Client: The target is a GIY-YIG domain-containing protein from Alphaproteobacteria: MKTTIEKTSDLPNLPGAYALVMDLLAPLALPNGERLAPGLYVYAGSARGPGGIRARCGRHVKSAKSVRWHIDRLTNAAGVRAVAAFPDGTECAIADHLIADHGAETPVPGFGSSDCRHCLSHLLKLPAAFDVTGAADLIATACGGSESVIWRCPPTPG

The starting minibinder is: QDKEELADAFDKYFDEYLEENGLEEQFLNHGFISRSLFFKVMRQFIKENGLDDEEWFDYLYDYFAQ

This is the structural model for those sequences.
């Protein structure tokens, strides 16, 4: 079952996994010497406490955050263009699916995955053929679970 | 709403912690925070605000952790 929501405040108040789509328009230097080329990125994560997916993703989608983690630099620079939430999913299932089935790359090994023994990275770069709409469609089914909740950032008015 | 206000308050508290300990410039230029330091200061914040409740820490952890 795939449910589309109009506000991030309607994301599940449940534990689970999530994916963020970000469209990086200019190169981004990371402090550890790594660099992110322009392109479409997916960040796969999880939140399993009482704040759950809603609390975690609610922070990710804020603009101009005080930077605490490397992902904040990317979400500040690119904005979050879509969120998929998987209450019964895992972040590693999202990452594995994108790599195995859709050719995603891991340009920064170990990004966001320091506690994970299986995943190469929780930050994935999609092939150049994707645009924002295609990336949002992709993450809607990325976990392969029985249930997903999808939010898409409205177009910026001109 | 009370939870969002608490999260904003911790954000400011942590910025002040970095400034008071001379870590602000190092953090901005080197680009990462020790996870253990960040969450240690979060526990300190909760204690100082009379919120000695593991539920509040677990909520803030979900909100802030990557």
């Amino acid at each position: 079952m795939k449910t589309t929501i109009e506000k991030t405040s309607d994301l599940p108040n449940l534990p689970g996994a999530y994916a963020l789509v970000m469209d990086l328009l200019a190169p981004l230097a990371l402090p550890n010497g790594e660099r992110l080329a322009p392109g479409l990125y997916v960040y796969a994560g999880s939140a399993r406490g009482p704040g759950g997916i809603r609390a975690r993703c609610g922070r990710h989608v804020k603009s101009a955050k005080s930077v605490r983690w490397h992902i904040d630099r990317l979400t500040n620079a690119a904005g979050v263009r879509a969120v998929a939430a998987f209450p019964d999913g895992t972040e590693c299932a999202i990452a594995d699916h994108l790599i195995a089935d859709h050719g995603a790359e891991t340009p920064v090994p170990g990004f966001g995955s320091s506690d994970c023994r299986h995943c190469l990275s929780h930050l994935l770069k999609l092939p150049a053929a994707f645009d924002v709409t295609g990336a949002a469609d992709l993450i809607a089914t990325a976990c392969g679970g029985s249930e997903s909740v999808i939010w898409r950032c409205p177009p910026t008015p001109g | 709403q009370d939870k969002e206000e608490l999260a904003d308050a911790f954000d400011k508290y942590f910025d002040e912690y970095l400034e008071e300990n001379g870590l602000e410039e190092q953090f901005l230029n080197h680009g990462f925070i020790s996870r253990s330091l960040f969450f240690k200061v979060m526990r300190q914040f909760i204690k100082e605000n009379g919120l000695d409740d593991e539920e509040w820490f677990d909520y803030l952890y979900d909100y802030f952790a990557q």

Consultant: All the structures and binding effects we discuss are computed predictions, not measurements.

Client: The first variant is D8->W/H30->K/F38->W. In the binder, D8 forms a salt bridge with target K62, H30 grazes target P31, and F38 rests against target R68 and W69. Does this make a weaker binder?

Consultant: Yes, it is predicted to be far weaker, with no reliable bound arrangement. Losing the salt bridge or crowding the site with tryptophans could be responsible, but the mutations cannot be judged separately. The starting design remains the current lead.

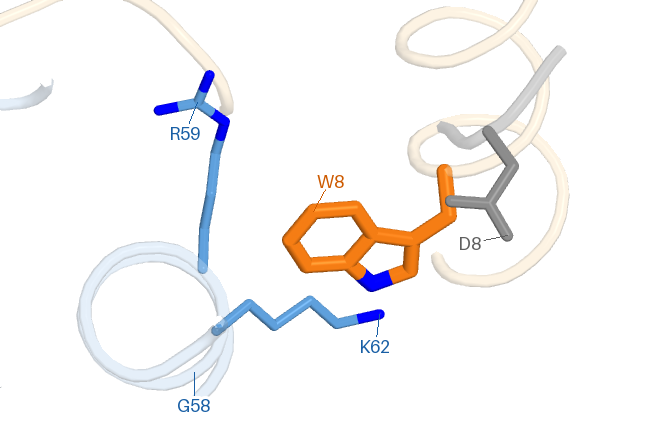
D8->W is shown near target G58, R59 and K62, with the old side chain gray, the new one orange and target residues blue. Throughout, dashed lines are the polar contacts of just the one model drawn; only those that persist from model to model count as bonds in the text.

Client: Binder F39, in the third helix, lies against target W69. What would you anticipate from F39->L alone?

Consultant: A large decline in predicted binding, and the binder no longer settles convincingly on the target. Leucine is still hydrophobic, so the likely loss is the broad, flat ring that phenylalanine offers the tryptophan.

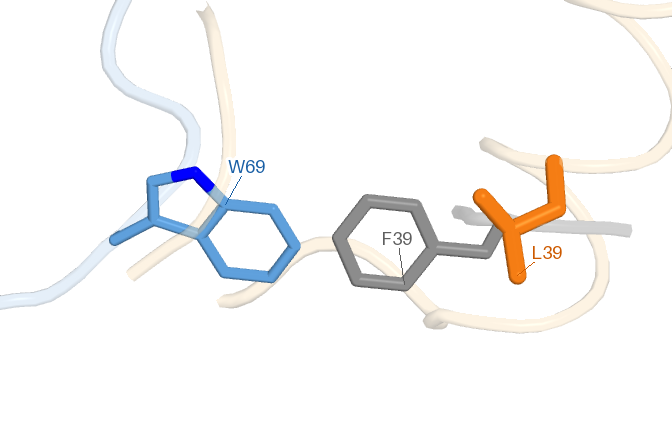
F39->L is shown beside target W69.

Client: Does F27->Q/R35->Q/F38->I weaken or strengthen the grip? F27 touches target R68, R35 touches target W69, and F38 touches both.

Consultant: It greatly weakens the modelled grip, leaving the binding position uncertain. Aromatic rings and arginine can stack against these two target side chains, and removing them together probably dismantles their enclosure.

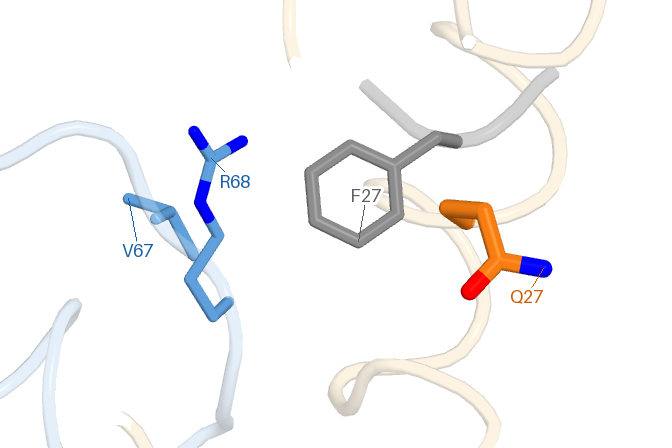
F27->Q is shown near target V67 and R68, with the variant laid onto the earlier design's pose.

Client: Next is G31->H/D58->T/Y61->H. The backbone of G31 hydrogen-bonds to target H70, D58 sits against target P50, and Y61 brushes target R56. Is this a weaker binder?

Consultant: Yes, weaker by prediction. H31 leans on target W69 in place of the bond to H70, T58 still meets P50, and H61 has no lasting contact. Elsewhere, binder I33 leaves target R68, Y59 leaves target G51, and D62 loses its bond to target G49. The binder may be seated slightly differently, though no single mutation can be blamed.

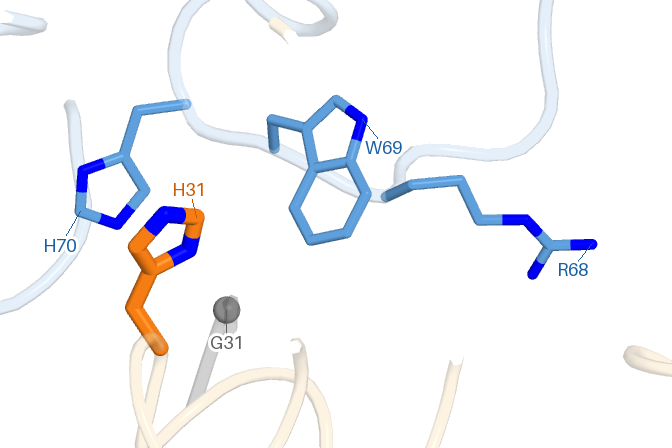
G31->H is shown with target R68, W69 and H70, with the old binder laid onto the new pose.

Client: What would you expect from F14->L/F27->W/G31->A? Both phenylalanines lie against target R68, and G31 has that backbone bond to target H70.

Consultant: A steep decline in predicted binding, without a trustworthy complex. Shrinking one neighbor of R68 while enlarging another may spoil the fit, and alanine may restrict a loop that relies on glycine's flexibility.

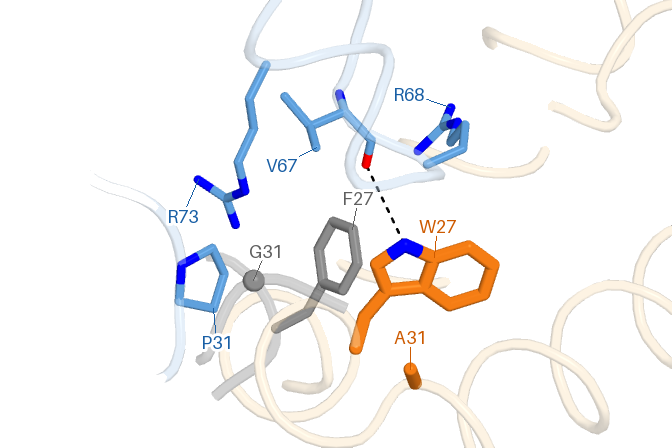
F27->W and G31->A are shown near target P31, V67, R68 and R73.

Client: D11 holds target R68 through a salt bridge and a backbone hydrogen bond. E55 only skims target P50, and Y59 covers target G51 and A55. Does D11->R/E55->L/Y59->N loosen or tighten the grip?

Consultant: The prediction is a much looser grip, with no dependable placement. Putting a positive charge beside target R68 is a plausible cause, but so is losing the tyrosine's ring.

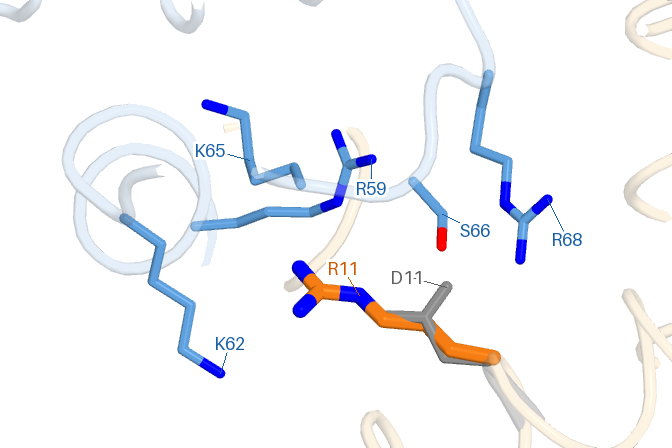
D11->R is shown near target R59, K62, S66 and R68, with the variant laid onto the earlier design's pose.

Client: Y63, in the fourth helix, packs against target A55 and R59 and hydrogen-bonds to target K62. Does Y63->E make a weaker binder?

Consultant: Yes, far weaker in the prediction, which finds no convincing way to dock it. Glutamate might seem suited to a nearby arginine and lysine, but it cannot cover alanine and the arginine's hydrocarbon stem as a ring does. That packing appears to matter more than opposite charge.

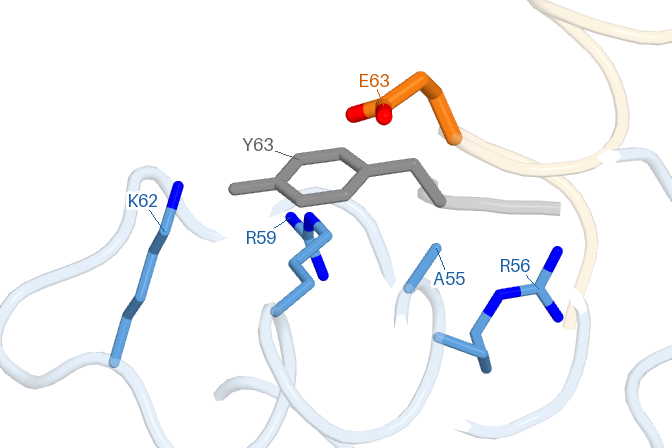
Y63->E is shown with target A55, R56, R59 and K62.

Client: What do you anticipate for F14->L/F27->Y/D62->N? F14 and F27 flank target R68. D62 hydrogen-bonds to the backbone of target G49, G51 and G52, and its own backbone bonds to target R56.

Consultant: A decline in computed binding. L14 still touches target R68, while Y27 packs against target V67 and bonds to its backbone. N62 bonds to the backbone of target P50 and G52 and adds a side-chain bond to R56. Binder Q66 also reaches target I71. However, binder R35 and F39 lose target W69, and F38 loses R68, which may outweigh the gains.

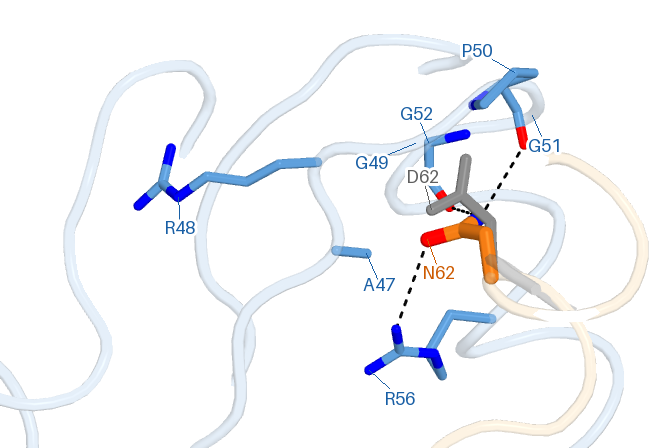
D62->N is shown with target residues A47 through G52 and R56.

Client: Take D62->N by itself, replacing the aspartate that faces the target's glycine-rich loop. Does it weaken or strengthen the grip?

Consultant: It strengthens the predicted grip, and this variant becomes the current lead. N62 bonds to the backbone of target G49, P50 and G52, and engages R56 through both side chain and backbone. Binder Y59 gains target P50, although I33 slips off target R68. Asparagine can donate as well as accept hydrogen bonds, which probably suits the loop's exposed backbone better. The previous variant's decline therefore seems to involve its other mutations.

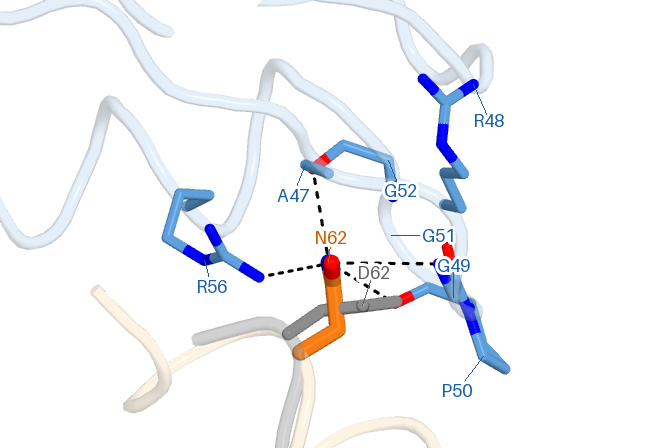
D62->N is shown against target R56 and the stretch from A47 to G52.

Client: On that lead, the terminal Q66 touches target W69 and bonds through its backbone to target Y18 and Y43. Does Q66->Y make a weaker binder?

Consultant: Not weaker, just about equivalent in the prediction. Y66 packs against target W69, I71 and G112, but the bonds to the target's tyrosines disappear. The exchange seems to balance out, and the lead keeps Q66.

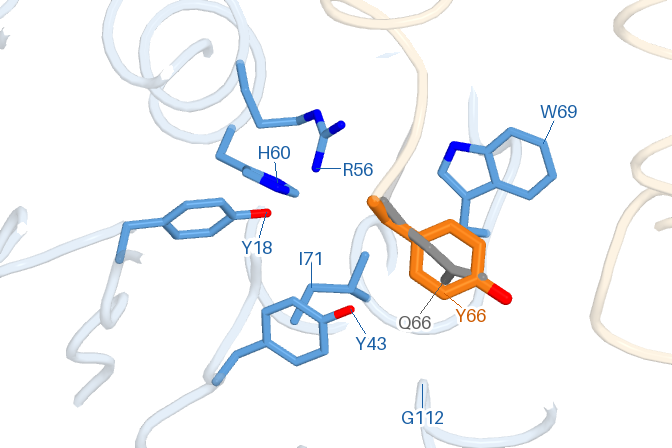
Q66->Y is shown among target Y18, Y43, R56, H60, W69, I71 and G112.

Client: What would you expect from F14->L alone, replacing the first helix's ring against target R68?

Consultant: A large decline in predicted binding. L14 still reaches R68, and binder F32 picks up target W69, but F38 loses both target residues and R35 loses W69. F14 probably supports the surrounding cluster as well as touching the target. That fits the poorer showing of the earlier variants containing L14.

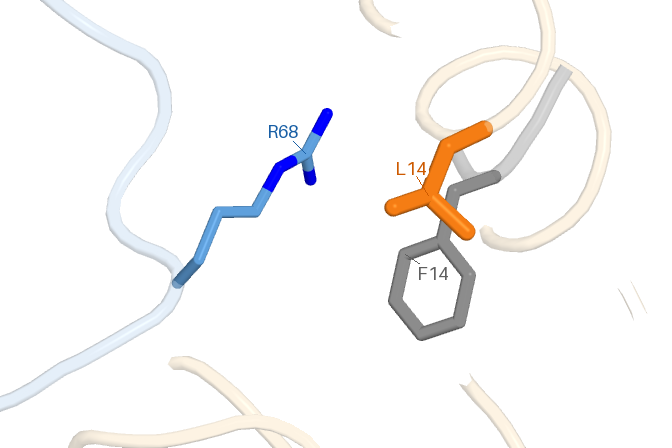
F14->L is shown beside target R68.

Client: F39 meets target W69, Y59 covers target P50, G51 and A55, and N62 bonds to the target's glycine-rich loop and R56. Does F39->Y/Y59->A/N62->L weaken or strengthen the grip?

Consultant: It sharply weakens the modelled grip, and no credible complex emerges. Leucine cannot make asparagine's side-chain hydrogen bonds, alanine removes most of a packing surface, and tyrosine adds a hydroxyl that may not fit. Any of these could contribute.

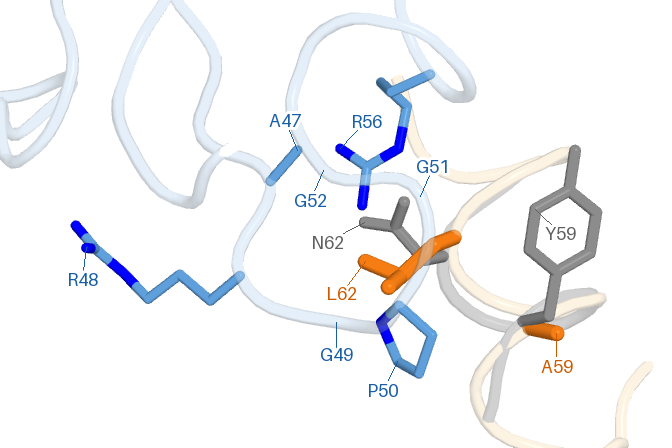
N62->L and Y59->A are shown near target A47 through G52 and R56, with the variant laid onto the earlier design's pose.

Client: In the current lead, E4 forms a salt bridge with target K62, F38 contacts target R68 and W69, and F39 contacts W69. Is E4->D/F38->W/F39->H a weaker binder?

Consultant: Yes, it is expected to be weaker. W38 keeps both contacts, but D4 and H39 have no stable partner on the target, and binder R35 loses W69. Aspartate may be too short to reach the lysine, and histidine too small and polar to replace phenylalanine.

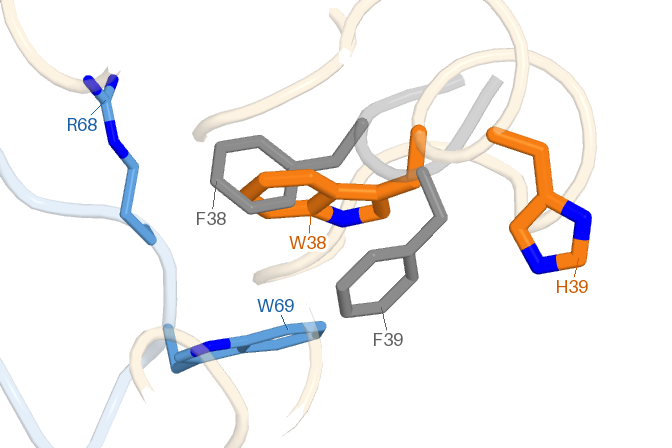
F38->W and F39->H are shown with target R68 and W69.

Client: What do you anticipate from F32->Q/A65->S/Q66->P? F32 has no persistent target contact, and the backbone of A65 bonds to target R56. Q66 has its contacts with target Y18, Y43 and W69.

Consultant: An improvement in predicted binding, so all three mutations join N62 in the current lead. Q32 packs against target W69 and H70 and bonds to the H70 backbone, while binder I33 regains target R68. S65 keeps the backbone bond to R56. P66 adds its own and still touches W69, though the bonds to Y18 and Y43 go. Glutamine may anchor the loop and proline may stiffen the tail, but their shares cannot be separated.

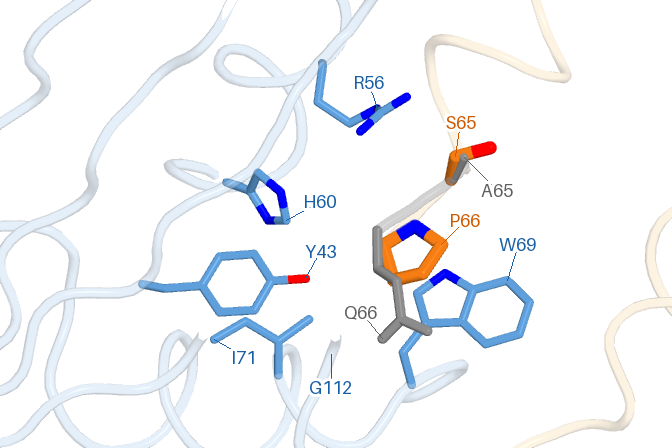
Q66->P and A65->S are shown near target Y43, R56, H60, W69, I71 and G112.

Client: The backbone of binder G31 now bonds to target R73. Does G31->I weaken or strengthen the grip?

Consultant: Neither, the predicted grip is essentially unchanged, and the lead keeps glycine. I31 makes no sustained target contact, and neighboring Q32 loses its hold on target W69 and H70. The contacts do not explain why this costs so little, and they caution against crediting Q32 alone for the preceding gain.

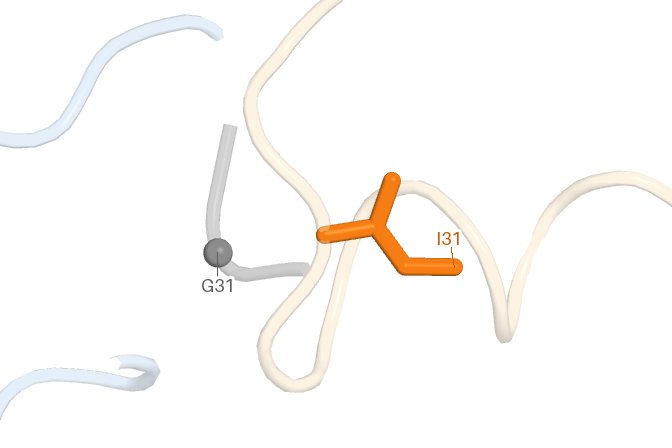
G31->I is shown with the old binder laid onto the new pose, with no target residue close enough to draw.

Client: D11 still makes its salt bridge and backbone bond with target R68. Does D11->Y make a weaker binder?

Consultant: Yes, the prediction is far weaker, with no well-defined bound position. Tyrosine removes the negative charge and adds bulk. Together with the earlier variant carrying R11, this suggests that a compact acidic side chain suits the position.

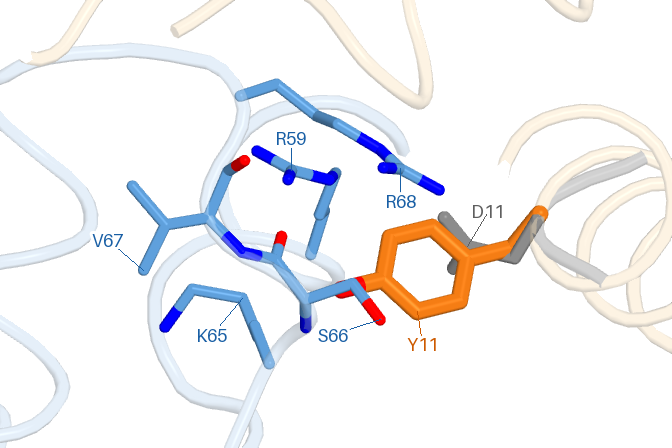
D11->Y is shown near target R59, K65, S66, V67 and R68, with the variant laid onto the earlier design's pose.

Client: Which design comes out best overall?

Consultant: The one carrying F32->Q/D62->N/A65->S/Q66->P. It has a confidently modelled interface and is predicted to bind far better than the start.

Its sequence is: QDKEELADAFDKYFDEYLEENGLEEQFLNHGQISRSLFFKVMRQFIKENGLDDEEWFDYLYNYFSP

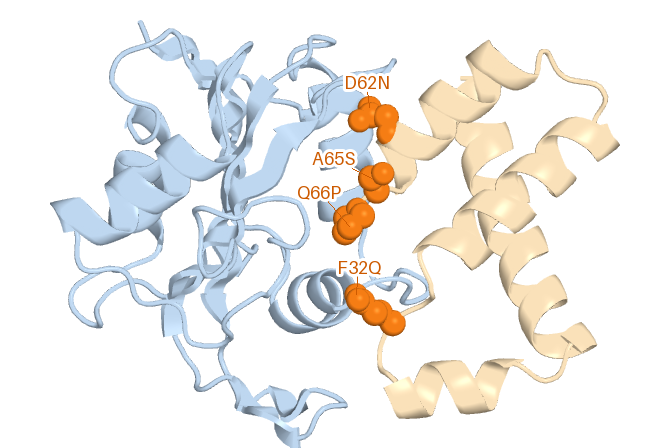
The whole final complex is shown with the target pale blue, the binder pale orange and the side chains that differ from the start as orange spheres.

Client: What does this target want from a binder?

Consultant: The predictions favor a close enclosure around target R68 and W69. Binder D11 and D15 supply negative charge to the arginine, F14, F38 and F39 supply aromatic surfaces, and I33 and R35 add packing. Nearby, D8 pairs with target K62.

They also favor a fourth helix that matches the target's glycine-rich loop and the helix after it. N62 offers an amide to the exposed backbone and R56, while the rings of Y59, Y63 and F64 cover the surface formed by target P50, G51, A55 and R59. Q32, S65 and P66 are favored as a set, and positions 31 and 66 tolerate some variation.

The clearest things to avoid, according to the predictions, are leucine in place of F14 or F39, glutamate in place of Y63, and tyrosine in place of D11. Keeping a side chain hydrophobic, or matching a nearby charge, does not appear to make up for a lost ring at those aromatic positions.